Variants of a nanobody against a Siphonobacter 4'-phosphopantetheinyl transferase domain-containing protein

The starting design was a 126-residue nanobody, modelled lying across several strands and neighbouring loops of its target, a 4'-phosphopantetheinyl transferase domain-containing protein from Siphonobacter. All structures and outcomes here came from computation, not measurement.

Target sequence: MIDLVDLAQARRDSNWQRRGFLDKVFLPDEQQRIRTASDPDRMVWTLWSMKESVYKQHPAAGRAFVPLQIHCFELDRDSGLGRVSYQQSCLYTQTQHTHPYILTLASTVPVFDRARVLGLSESSYASQHAALRQAIRSEAALRYGDGAFVKDTDGAPYWQQTTTGLNIPLGISHHGHYGAFVLPTV

Starting design: EVQLVESGGGVVQPGGSLRLSCAASGFTLSKGVMYWYRQAAGIERELIASIFSSGWTFYVDSVKGRFTISRDNSENTMYLQMNSLRAEDTGLYYCARLKPLRYHSSFQALGSNFYWGQGTLVTVSS

Numbering is sequential along each chain, not an antibody scheme, and residues are the binder's unless marked as the target's. In CDR2, Phe52, Trp56 and Phe58 gathered around target Tyr92, between them also covering target Arg83 and Pro110, while Ser54 hydrogen-bonded to target Glu74. Val33 of CDR1 rested on target Leu81, and Tyr35 and framework Leu47 met the target loop at Pro110 and Val111. CDR3 reached target Asp78, Ser79, Leu81, Arg114 and Val117. Each mutant was compared with its parent, the best design up to that point.

The thing to know about p.Gly32Lys is that it strengthened the predicted interaction. Glycine at this CDR1 position had no lasting contact, whereas lysine formed a salt bridge with Asp78 in a target loop. Supplying a partner for that negative charge probably accounted for the gain. This mutant became the parent.

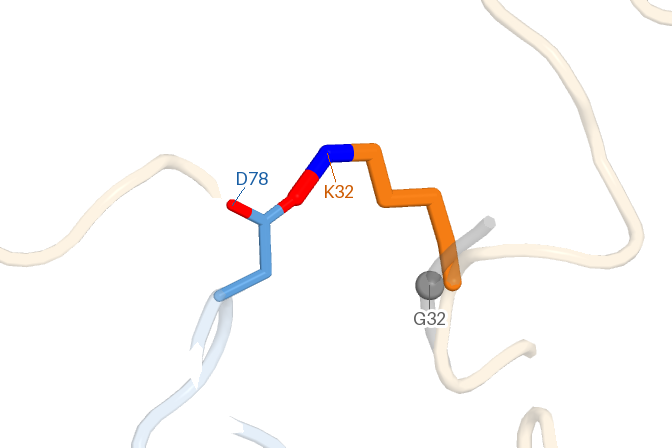
The p.Gly32Lys edit beside target Asp78, with the old residue in gray, the new in orange and the target in blue. In every panel, a dashed line is a polar contact in that particular model; a bond that most other predictions lack is treated as absent in the text.

For p.Ser54Tyr/p.Leu101Asn, the takeaway was that predicted binding deteriorated sharply. In the parent, Ser54 bonded to target Glu74, and Leu101 of CDR3 lay against target Ser79 and Gln94. The mutant could not be placed reliably. Tyrosine may have been too bulky, or asparagine too polar to replace leucine's packing, and neither was kept.

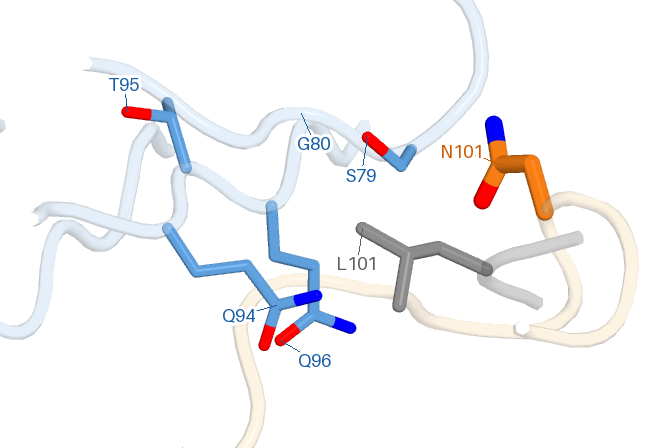
The p.Leu101Asn edit laid onto the parent's pose, near target Ser79, Gln94 and Gln96.

The p.Trp56Asp/p.Ser106Pro mutant, set against the parent, was a weaker predicted binder and was dropped. Trp56 had covered target Arg83 and Cys90 and hydrogen-bonded to target Tyr92. Aspartate made a salt bridge with target Arg83, but gave up the other two contacts and sat near the like charge of target Glu74, possibly a poor trade. Position 106 in CDR3 only grazed the target with either residue, though proline might have constrained the loop.

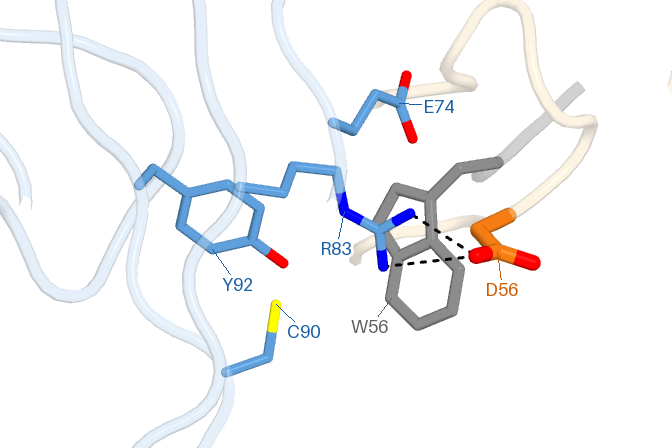
The p.Trp56Asp edit among target Glu74, Arg83, Cys90 and Tyr92.

For p.Trp56Asp/p.Tyr103Gly, the predicted outcome was essentially no change in affinity. Asp56 again paired with target Arg83, while glycine removed Tyr103's packing and backbone hydrogen bonds along target His97 to His99. The pose shifted, bringing Ala109 onto target Arg114 and Leu110 onto target Gln96, and Ser54 switched from target Glu74 to Arg83. These new contacts may have offset the losses. The parent stayed.

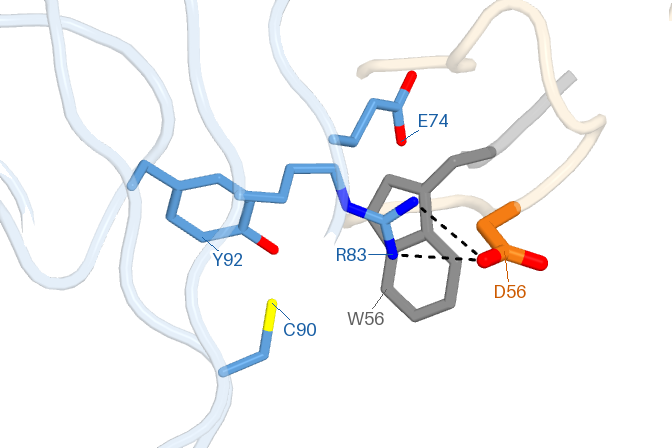
The p.Trp56Asp edit in this mutant, with target Glu74, Arg83, Cys90 and Tyr92.

Had p.Phe58Ile/p.Gln108Trp been adopted, the target would have been held far more weakly, by prediction. Phe58 had rested on target Tyr92, Val109 and Pro110, and the backbone of Gln108 had bonded to target Arg114. No dependable pose emerged, so the lost flat ring in CDR2 and the added bulk in CDR3 both remained possible causes.

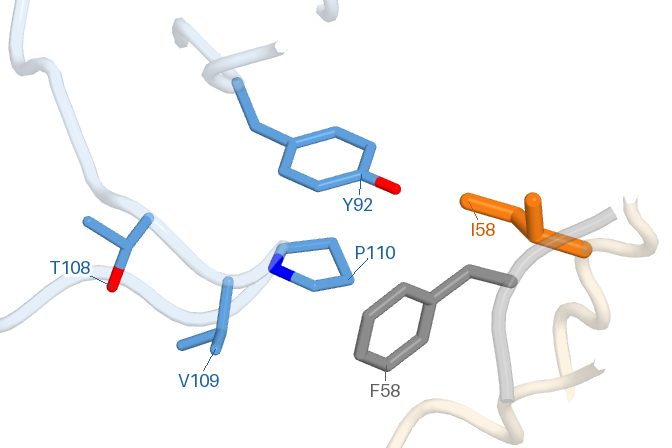
The p.Phe58Ile edit beside target Tyr92, Val109 and Pro110.

The main point about p.Gln108Trp/p.Phe114Ser is that it greatly weakened the modelled interaction. Its placement was also uncertain, and it was set aside. Phe114 had only brushed target Val111. With tryptophan common to two heavy losses, a poor fit near target Arg114 was plausible, although that edit was never tested alone.

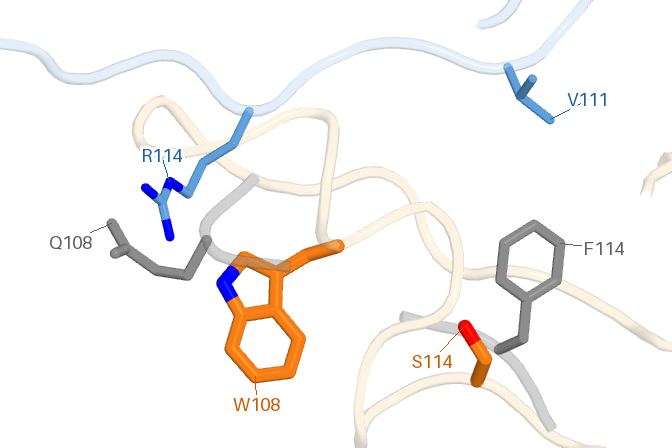
The p.Gln108Trp/p.Phe114Ser edits laid onto the parent's pose, with target Val111 and Arg114.

With p.Phe52Gln/p.Trp56Tyr, predicted binding fell steeply, and the parent was retained. Phe52 had contacted target Glu74, Arg83, Tyr92 and Pro110, with Trp56 alongside. The mutant found no convincing arrangement on the target. A polar chain and a smaller ring probably covered this shared patch less well.

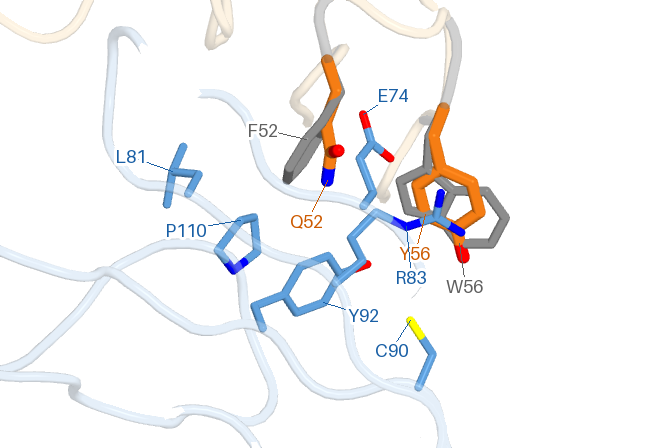
The p.Phe52Gln/p.Trp56Tyr edits laid onto the parent's pose, around target Arg83, Tyr92 and Pro110.

The p.Phe52Trp/p.Trp56Asp mutant was computed to be a weaker binder than the parent and was not kept. Trp52 retained most of phenylalanine's partners and reached target Leu81 and Gly82, but left target Pro110. Asp56 formed its salt bridge with target Arg83, without the old contacts to target Cys90 and Tyr92. A larger ring plus a charge pair apparently suited this surface less than the two original rings.

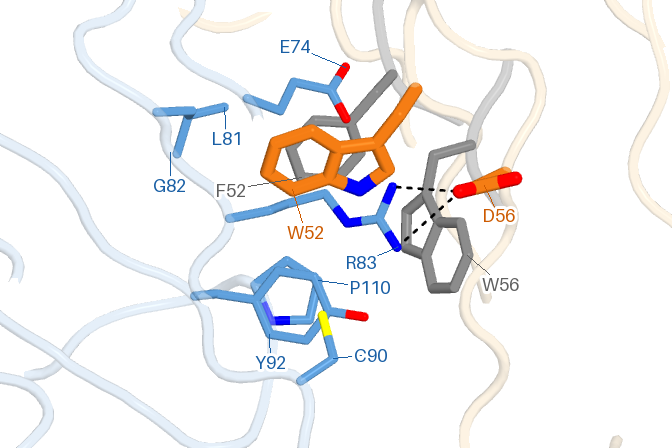
The p.Phe52Trp/p.Trp56Asp edits with target Leu81, Gly82, Arg83, Tyr92 and Pro110.

For p.Tyr103His/p.Phe107Gly, the prediction was a gain of affinity. Histidine lost tyrosine's hold on target His97 to His99. Glycine gave up phenylalanine's packing on target Gln94 and Leu105 and merely skimmed target Arg114, while Leu101 gained target Gln96. These contacts, mostly losses, did not explain the improvement. Both CDR3 edits were carried forward.

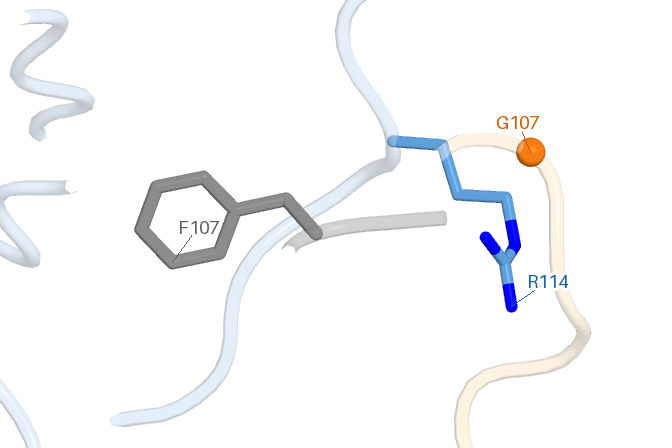
The p.Phe107Gly edit near target Arg114, with the old binder laid onto the new pose.

With p.Tyr35Trp in place, the target was expected to be held far more weakly. Tryptophan preserved the hydrogen bond to the backbone of target Pro110, but leaned on target Leu81 instead of Pro110 and Val111. Pro100 also lost contact with target Asp78. Tyrosine's fit against the loop seemed to matter beyond its hydrogen bond, and it was retained.

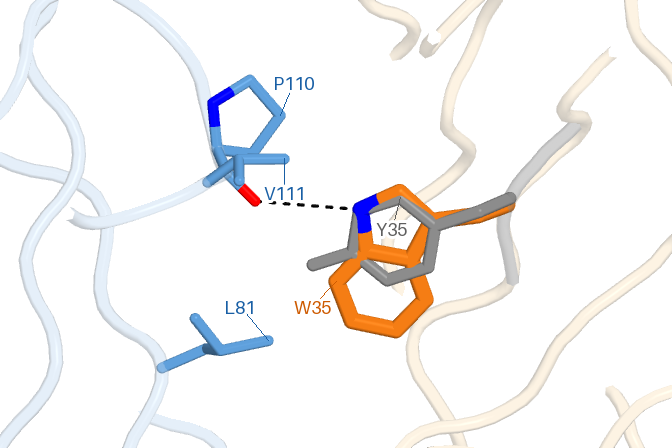
The p.Tyr35Trp edit with target Leu81, Pro110 and Val111.

The thing to note about p.Ser53Arg is that it left the predicted interaction about the same. This CDR2 position exchanged a hydrogen bond to target Glu74 for a salt bridge with target Asp76, and Pro100 came away from target Asp78. The exchange appeared roughly even, and the parent stood.

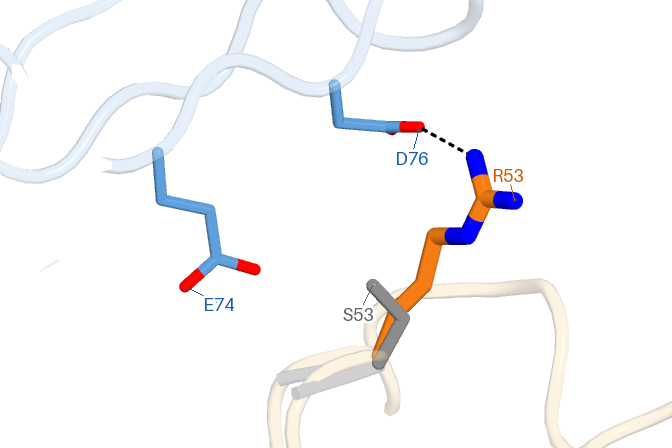
The p.Ser53Arg edit beside target Glu74 and Asp76.

The takeaway for p.Ser53Val/p.His103Tyr was that predicted binding improved. Valine gave up the bond to target Glu74 and scarcely reached target Asp76. Unlike histidine, the restored Tyr103 engaged the target, bonding to its Gln96 and lying against its Gln96 and Thr98. CDR3 lost contacts at target Asp78 and Ser79 but gained backbone-to-backbone hydrogen bonds, from Gly107 to target Val117 and from Ser112 to target Phe112. That resettling may have helped, though neither edit could be credited alone. The mutant became the parent.

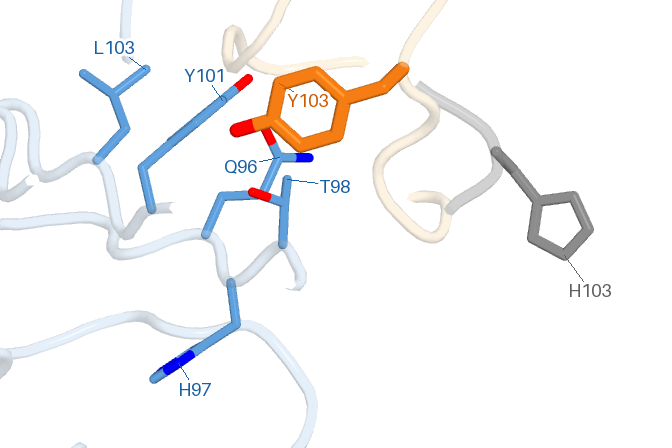
The p.His103Tyr edit near target Gln96 and Thr98, with the old binder laid onto the new pose.

The p.Leu110Gly mutant, set against that parent, was a stronger predicted binder. Leucine had lain across target Gln94, Gln96, Leu103 and Leu105, with a backbone bond to target Ala115. Afterwards, the backbone of Gly110 bonded to target Gln96, and that of Gly111 to target Gln94. Removing the side chain probably let the main chain approach these polar strand residues. The edit was carried forward.

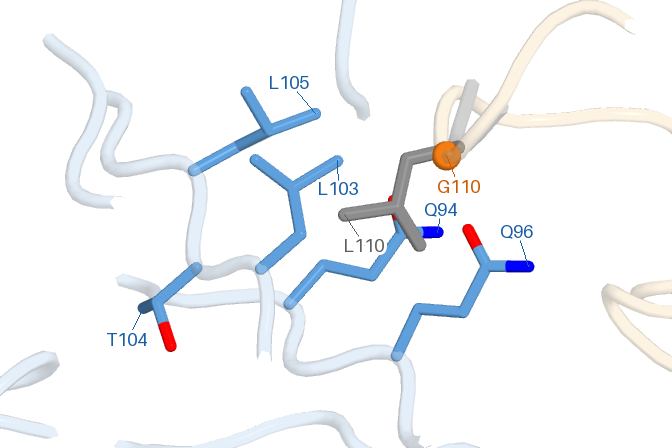
The p.Leu110Gly edit with target Gln94, Gln96, Leu103 and Leu105.

For p.Ser54Arg/p.Gly110Asn, the computed outcome was a large loss of affinity. The edits replaced residues bonded to target Glu74 and Gln96, respectively, and left no trustworthy pose. Crowding at either site was possible, even though arginine's charge would ordinarily suit a glutamate. Neither edit was kept.

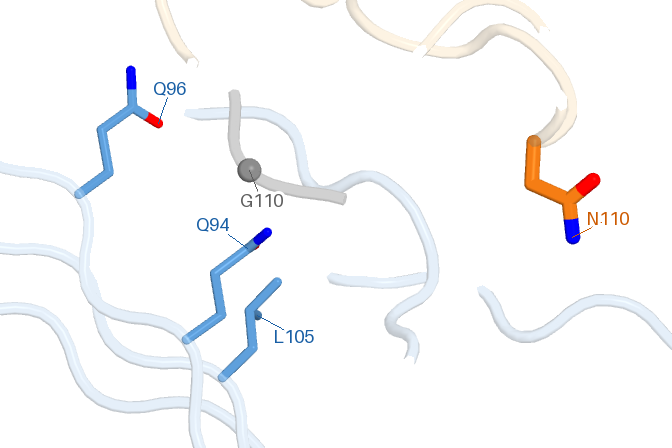
The p.Gly110Asn edit laid onto the parent's pose, near target Gln94, Gln96 and Leu105.

Had p.Ser106Glu/p.Gly111Val been adopted, the modelled hold on the target would have been weaker. Glutamate made only glancing contacts where serine had made no steady ones. Valine lost glycine's backbone bond to target Gln94, and the bonds from Gly110 to target Gln96 and Gln108 to target Arg114 also disappeared. A branched side chain may have disturbed the loop's close approach, outweighing contacts gained elsewhere, but its effect was not isolated.

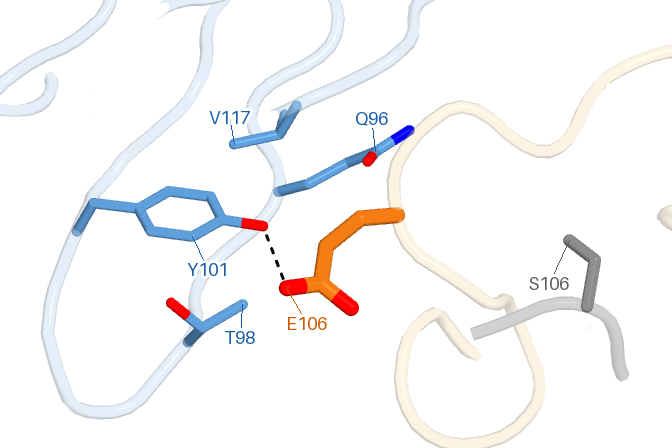
The p.Ser106Glu edit near target Gln96, Tyr101 and Val117, with the old binder laid onto the new pose.

The best design overall carried p.Gly32Lys/p.Ser53Val/p.Phe107Gly/p.Leu110Gly, with position 103 back at its original tyrosine. It was predicted to bind far better than the start, through a confidently modelled interface.

Final design: EVQLVESGGGVVQPGGSLRLSCAASGFTLSKKVMYWYRQAAGIERELIASIFVSGWTFYVDSVKGRFTISRDNSENTMYLQMNSLRAEDTGLYYCARLKPLRYHSSGQAGGSNFYWGQGTLVTVSS

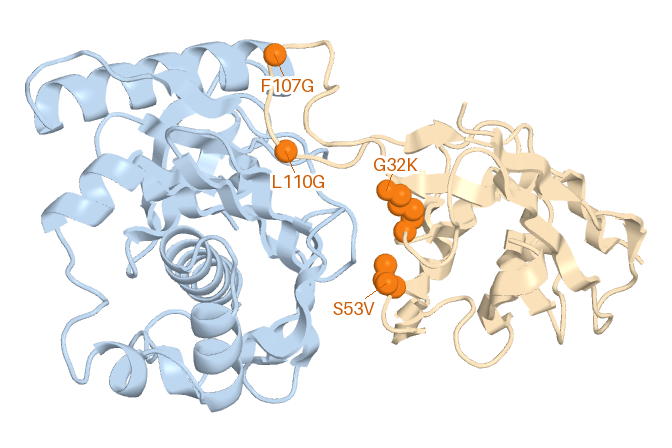
The final complex, with the target in pale blue, the binder in pale orange and side chains that differ from the start as orange spheres.

The predictions favored an aromatic core of Tyr35, Phe52, Trp56 and Phe58 over target Arg83, Tyr92, Pro110 and Val111, with Val33 and Leu98 on target Leu81. Around it, they favored a positive side chain at 32 for target Asp78 and a small hydrogen-bond donor at 54 for target Glu74, while position 53 accepted varied chemistry. In CDR3 they favored glycine at 110, and less certainly at 107 and 111, with the main chain bonding to target Gln94, Gln96, Phe112 and Ala115. The clearest thing to avoid was tryptophan at 35. On the evidence of paired edits only, the predictions also disfavored large residues at 54, tryptophan at 108 and, in most combinations, replacing the CDR2 aromatics.